The target is a MerR-like DNA binding protein from Flavobacteriaceae.

Target sequence: MMDTQEYISIKHICSLYNIETTFVSSLNELELVELTYRQQEYFVHRDNIHKVERMIRIHRDLHINPEGIDVVLNLLEKVEAMQRETNKLKNRLSLYENE

Starting binder sequence: SKELKEEFKKYLEELAVSEEGIDILVNAQPFFDDKGGKEIKESGDDDYDKLLEKGKKVAEKMSKEEKKEKAKEMKEILKKALEILYEDD

Co-folded model of the target and the binder:
């Protein structure tokens, strides 16, 4: 049983932003957003609505397709991973540089 | 976070001035200049492969100066996308 207080229909969100539901279904196919499929309709958990809305704005305002959003997110993950490795190295070096 | 946004922007600045980075950004054009992707939207890997091949073909016809200018444009688009993705700060 789906809790209607916690989940919102993708059809409703797409209507609010005047976009095709296929855009959001493409995001789900690329695993960029977490959607729940029930009764032939997609829903998003309330905690994740802002993420979907941000991707809609990126698409609408910057003309980035779903595959392009996937590229952006993969680049961000690469930068984050590089930052974690750099921080590990800096922490090791600080043991020798501290006075 | 604020620190991650600044690191990503720094990464983009470095990418947009290196020869390899300029090629990466220019080859990515079809992902960022497409008006929604509906016309080529099919499930599976073919969408990525078609977009990548299209980008390579466009890049082959561009001069070195055209590539530099396009890379600057792509950098700015990616910065705007980053700001939207992390605006909750």
């Amino acid at each position: 049983m789906m809790d209607t207080q916690e989940y919102i229909s993708i059809k409703h969100i797409c209507s609010l932003y005047n976009i095709e539901t296929t855009f959001v279904s493409s995001l789900n196919e690329l695993e960029l957003v977490e959607l729940t499929y029930r009764q032939q309709e997609y829903f998003v958990h309330r905690d994740n609505i802002h993420k979907v809305e941000r991707m809609i704005r990126i698409h609408r305002d910057l003309h980035i397709n779903p595959e392009g959003i996937d590229v952006v997110l993969n680049l961000l993950e690469k930068v984050e991973a590089m930052q974690r490795e750099t921080n590990k190295l800096k922490n090791r070096l600080s043991l020798y540089e501290n006075e | 976070s604020k620190e991650l946004k600044e690191e990503f922007k720094k990464y983009l600045e470095e990418l947009a001035v290196s020869e390899e980075g300029i090629d990466i950004l220019v080859n990515a054009q079809p992902f960022f200049d497409d008006k929604g992707g509906k016309e080529i939207k099919e499930s599976g890997d073919d969408d990525y492969d078609k977009l990548l091949e299209k980008g390579k073909k466009v890049a082959e016809k561009m001069s070195k100066e055209e590539k530099k200018e396009k890379a600057k444009e792509m950098k700015e688009i990616l910065k705007k996308a980053l700001e939207i993705l992390y605006e909750d700060d």

All structures and effects on binding described here are computed predictions, not measurements.

## Round 1

The binder receives F31I, K38D, Y86F and E87R. Its Phe31 lies against target Glu67, Gly68 and Val71, Tyr86 touches target Leu76, and Glu87 forms a salt bridge with target Arg57. Lys38 has no steady partner.

The variant scores far below the starting design and is dropped. It cannot be placed confidently on the target. Repulsion between the new arginine and target Arg57 may contribute, but no mutation is tested alone.

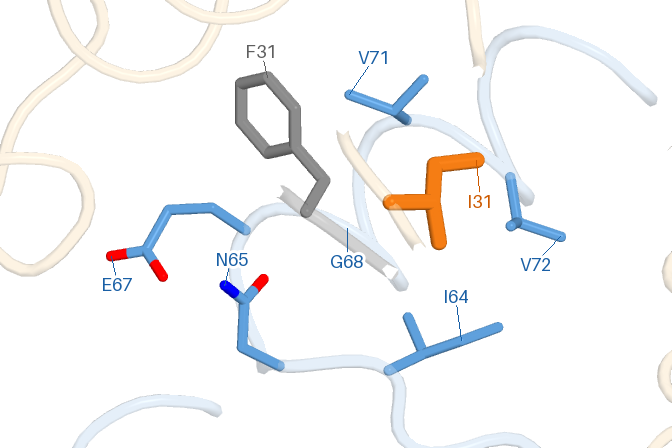
F31I near target Asn65, Glu67, Gly68 and Val71, with the old side chain gray, the new one orange and target residues blue. Only one of the repeated predictions is pictured each time, with dashes for its possible hydrogen bonds; a bond that most other predictions lack is treated as absent in the text.

## Round 2

L4I and E7K alter binder helix 1, where Leu4 touches target Glu80 and Glu7 touches target Gln83.

The pair is expected to reduce affinity and is not kept. Both new residues retain those partners, so the contacts do not explain the decline.

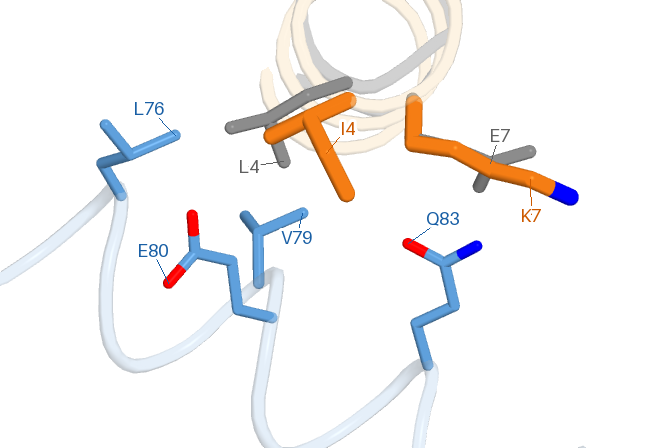
L4I and E7K beside target Glu80 and Gln83.

## Round 3

F32N replaces a ring on binder helix 2 that rests on target Ile64, Val71 and Val72.

The modelled interaction gets weaker, so Phe32 stays. Asparagine only grazes target Leu62, His63 and Ile64, the binder shifts, and its Tyr48 loses a hydrogen bond to target Asp70. A small amide probably cannot cover this hydrophobic patch.

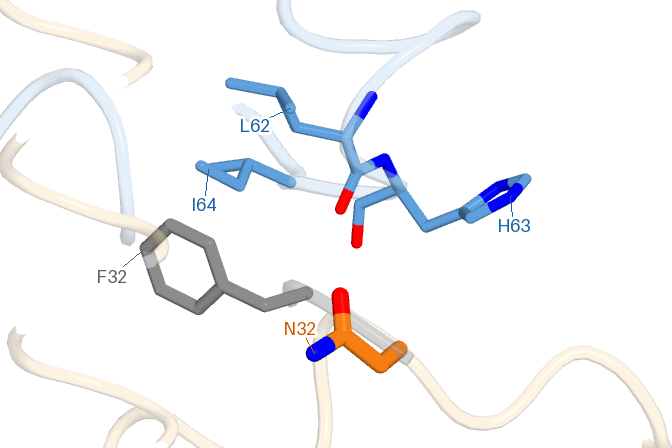
F32N near target Leu62, His63 and Ile64, with the old binder overlaid on the new pose.

## Round 4

I24F changes a residue on binder helix 2 with no steady target contact.

This design ranks higher and becomes the best design so far. Phe24 reaches target Leu75, likely burying nonpolar surface that the shorter isoleucine leaves open.

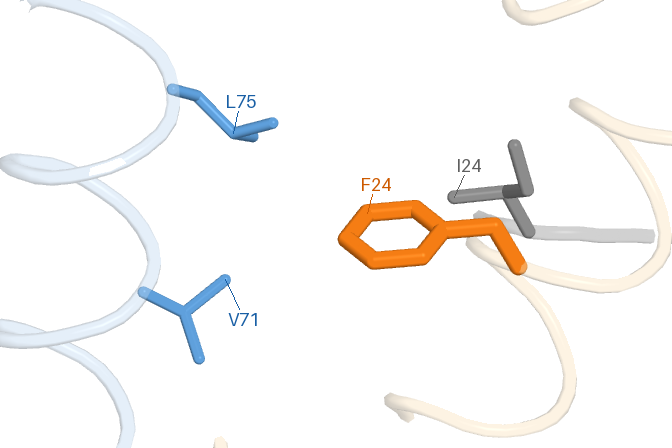
I24F beside target Val71 and Leu75.

## Round 5

F8I and L78G come together. Binder Phe8, on helix 1, covers target Leu75, Leu76 and Val79, while Leu78, on helix 4, brushes target Val72 and Leu75.

The result is far inferior by the score and is discarded. Ile8 misses target Leu75, Gly78 has no steady partner, and binder Phe32 loses target Gly68 and Val71. Lost bulk and glycine's tendency to loosen helices could both matter.

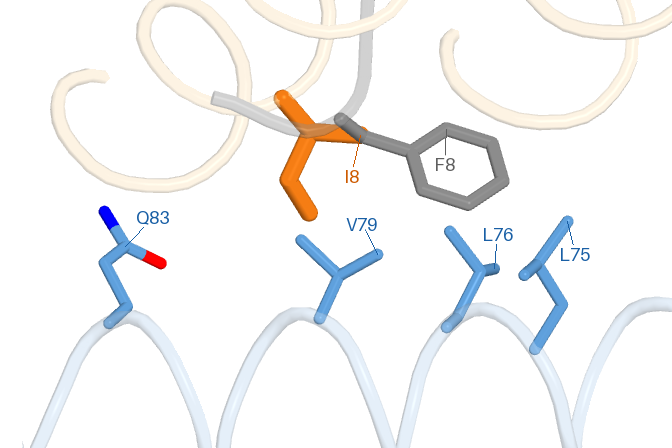
F8I with target Leu75, Leu76 and Val79.

## Round 6

The mutations are L4D, P30N, I40S and Y86I. Binder Leu4 touches target Leu76, Val79 and Glu80, Pro30 makes a backbone hydrogen bond to target Asn65, and Tyr86 meets target Leu76. Ile40, in a binder loop, lacks a steady contact.

The set is expected to enhance affinity, and all four are carried forward. None of the new residues holds onto the target. Instead the binder shifts, bringing its Phe8, Tyr11 and Leu15 against target Glu80, Gln83 and Val79, respectively, while its Phe8 and Phe24 leave target Leu75. The gain may come from this reseating of helix 1, though no single mutation can be credited.

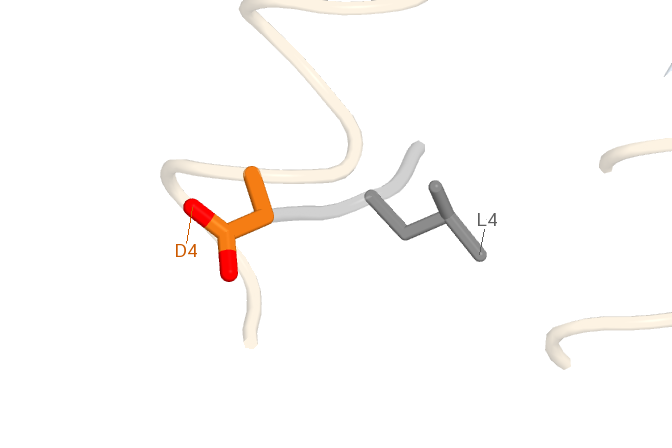
L4D, with the old binder overlaid on the new pose and no target residue near enough to draw.

## Round 7

F8I is paired with E39Q. Binder Phe8 now touches target Leu76, Val79 and Glu80, and loop residue Glu39 meets target His59 and His63.

The variant scores about level with the best design so far and is not adopted. Ile8 keeps only target Glu80, Gln39 disengages, and binder Tyr48 gains target Leu75. The lost contacts appear dispensable or compensated.

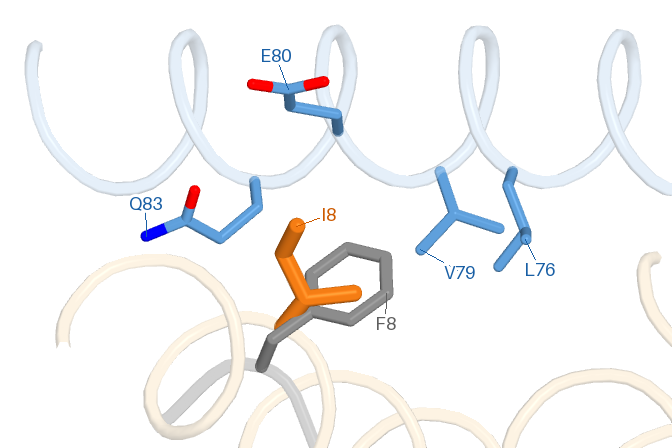
F8I facing target Leu76, Val79 and Glu80.

## Round 8

Y11D replaces a tyrosine on binder helix 1 that lies across target Val79, Met82 and Gln83.

The modelled interaction gets much weaker, and Tyr11 is retained. Aspartate reaches only target Gln83, and binder Leu15 loses target Met82. A short, charged side chain is probably a poor cover for this largely nonpolar surface.

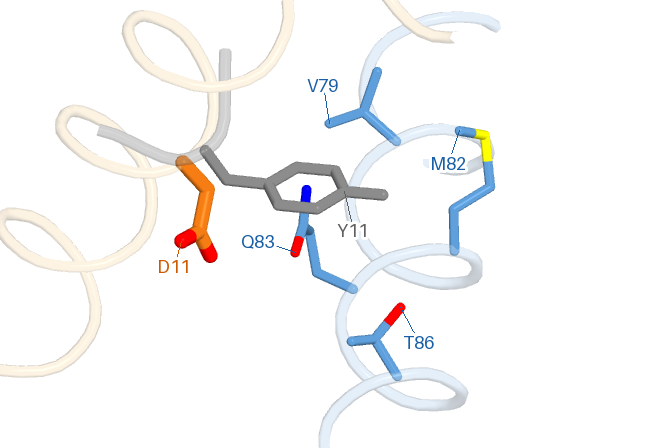
Y11D beside target Val79, Met82 and Gln83.

## Round 9

F8I and Y11D together replace the binder rings that span target Leu76, Val79, Glu80, Met82 and Gln83.

The combination ranks far lower and is dropped. Ile8 touches only target Glu80, and Asp11 only target Gln83. A new salt bridge from binder Asp49 to target Lys78 apparently cannot offset the lost hydrophobic contact.

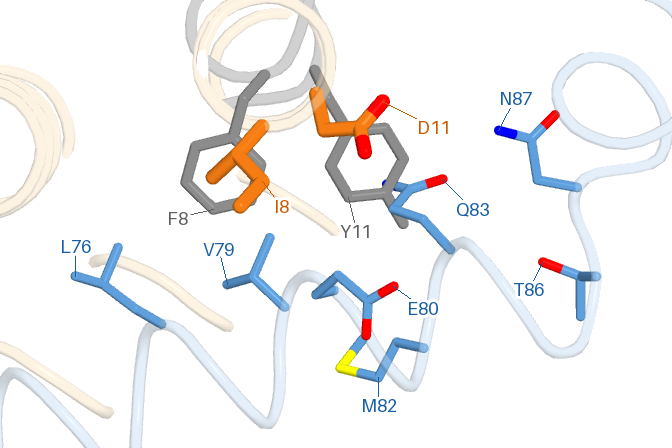
Y11D and F8I along target Leu76, Val79, Glu80, Met82 and Gln83.

## Round 10

A81M enlarges a residue on binder helix 4 that just reaches target Leu62, Val72 and Leu76.

Predicted affinity is essentially unchanged, so Ala81 stays. Methionine settles among target Ile58, Leu62, Ile69, Val72, Leu73 and Leu76, while binder Leu85 loses target Ile58. There seems to be room here, but the contacts do not explain why filling it brings no gain.

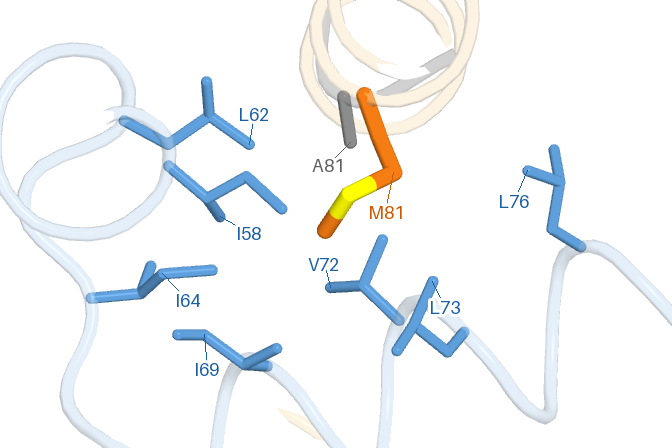
A81M among target Ile58, Leu62, Ile69, Val72, Leu73 and Leu76.

## Round 11

F8M and V26A change binder Phe8, which contacts target Leu76, Val79 and Glu80, and binder Val26, which has no steady partner.

Superior by the score, this becomes the best design so far. Met8 keeps the same partners, and Ala26 stays off the target. Binder Leu82 gains target Leu76, while Leu85 loses target Ile58 and Leu73. Flexible methionine may fit better, or alanine may stabilize helix 2; their effects cannot be separated.

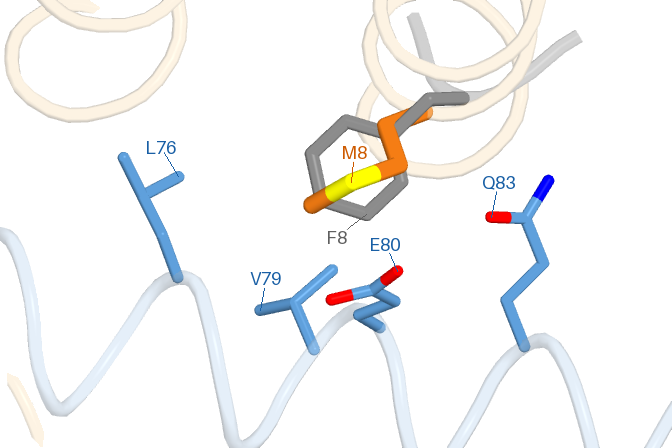
F8M against target Leu76, Val79 and Glu80.

## Round 12

Y11D is applied to the updated binder, whose Tyr11 still touches target Val79, Met82 and Gln83.

It is expected to reduce affinity sharply and is rejected. Asp11 hydrogen bonds to target Gln83 but gives up the valine and methionine, suggesting that a polar bond does not replace the ring's nonpolar coverage.

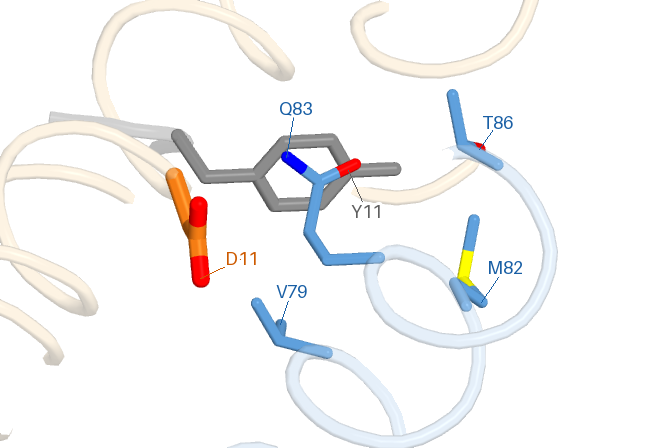
Y11D near target Val79, Met82, Gln83 and Thr86.

## Round 13

Y11D is combined with A28N. Binder Tyr11 covers target Val79, Met82 and Gln83, and Ala28, on helix 2, sits against target Leu75.

The variant scores far below the best design so far and is set aside. The binder shifts, its Asp11 lacks the contact with target Met82, and its Asn28 has no steady partner. Polar groups at two hydrophobic contacts are the likely cause.

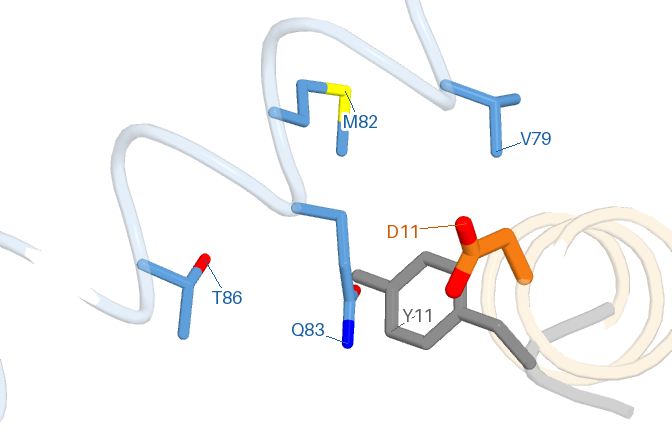
Y11D with target Val79, Met82 and Gln83.

## Round 14

L12I, L78W, L82W and L85R replace four binder leucines. Leu12 touches target Val79, Leu78 target Val72 and Leu76, Leu82 target Leu76, and Leu85 target Arg54.

The design ranks far lower, and the leucines stay. No reliable binding arrangement emerges. The tryptophans may crowd the interface, and the arginine may repel target Arg54.

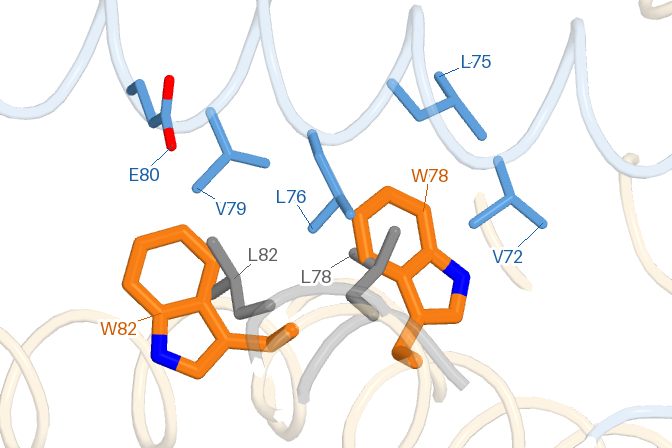
L78W and L82W near target Val72, Leu75 and Leu76.

## Round 15

This round brings F24Y, K35V, K38H and A81W. Binder Phe24 contacts target Lys78, Val79 and Met82, Lys35 meets target Val71, and Lys38 has no steady partner. Binder Ala81 skims target Leu62, Val72 and Leu76.

The modelled interaction is about as strong as before, and nothing is carried forward. Tyr24 touches target Leu75 and Met82, Val35 only grazes the target, and His38 makes a backbone hydrogen bond to target Asn65. Trp81 fills the hydrophobic pocket seen in round 10. Gains and losses may cancel, or filling that pocket may again add little.

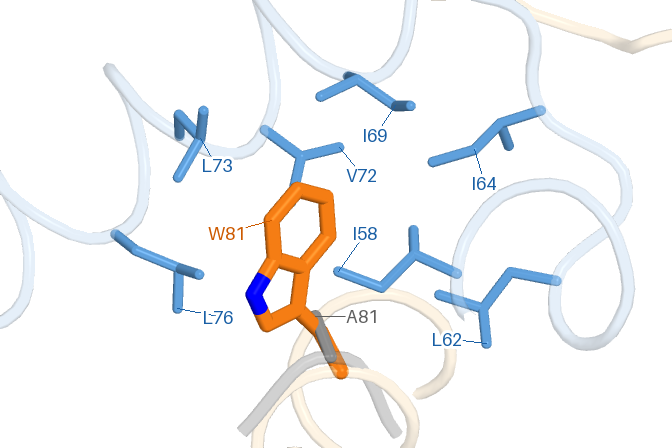
A81W among target Ile58, Leu62, Ile64, Ile69, Val72, Leu73 and Leu76.

## Round 16

The binder takes L15F, F32H, K38Y and L78Y. Its Leu15 touches target Met82, Phe32 covers target Ile64, Gly68, Val71 and Val72, and Leu78 meets target Val72 and Leu76. Lys38 has no steady contact.

This set is far inferior by the score and is dropped. In a shifted pose, His32 keeps target Ile64 and bonds to the backbone of target His63 but loses the valines. Phe15 moves to target Leu75, Tyr78 trades target Leu76 for Ile64, and Tyr38 brushes target Asn65. As in round 3, a more polar residue 32 may contribute.

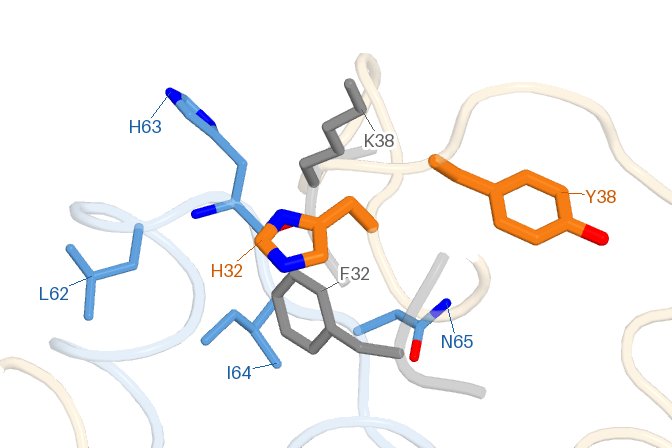
F32H and K38Y near target His63, Ile64 and Asn65, with the old binder overlaid on the new pose.

## Round 17

A28N alone changes the binder alanine resting against target Leu75.

The mutation is expected to reduce affinity greatly and is not kept. Asn28 makes no steady contact, and the binder shifts, its Leu15 and Phe24 moving onto target Leu75. This snug, nonpolar spot probably cannot accommodate a larger, polar side chain.

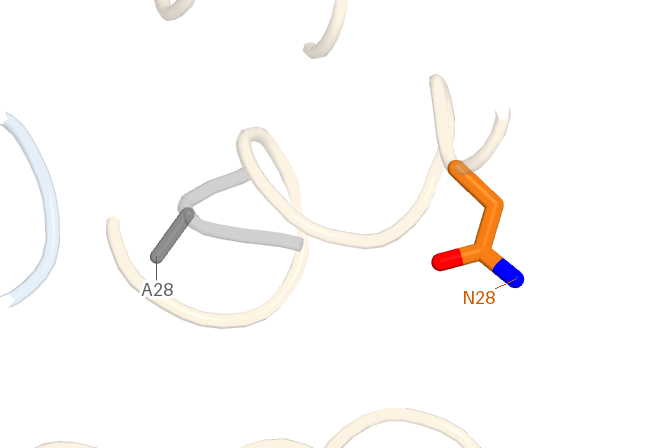
A28N, with the old binder overlaid on the new pose and no target residue near enough to draw.

## The final design and what the target favors

The best design overall comes from round 11 and ranks far higher than the start. It carries L4D, F8M, I24F, V26A, P30N, I40S and Y86I.

Final binder sequence: SKEDKEEMKKYLEELAVSEEGIDFLANAQNFFDDKGGKESKESGDDDYDKLLEKGKKVAEKMSKEEKKEKAKEMKEILKKALEILIEDD

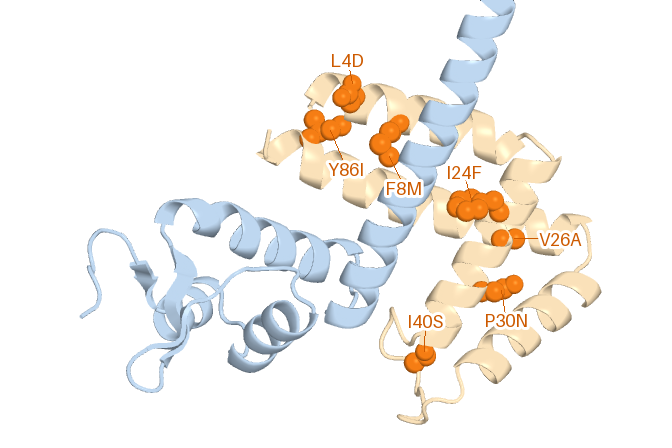
The final complex, with the target pale blue, the binder pale orange and side chains that differ from the start as orange spheres.

The predictions favor a hydrophobic binder face along the target helix from Val71 to Met82. The clearest preferences are a ring at binder position 11 over target Val79 and Met82, a small alanine at 28 against target Leu75, and phenylalanine at 32 over target Ile64, Val71 and Val72. Phenylalanine also outperforms isoleucine at binder position 24, while methionine serves well at 8.

On binder helix 4, the favored design keeps Leu78 and Leu82 against target Leu76, with acidic Glu87 and Asp88 at the basic patch formed by target Arg54 and Arg57, though none of these is tested alone. Binder position 81 accepts large hydrophobic residues without evident gain.

The predictions argue against aspartate at binder position 11 and asparagine at 28 or 32. Less certainly, because the mutations come in groups, they disfavor glycine or bulky rings at 78, tryptophan at 82, and positive charges facing the target's arginines.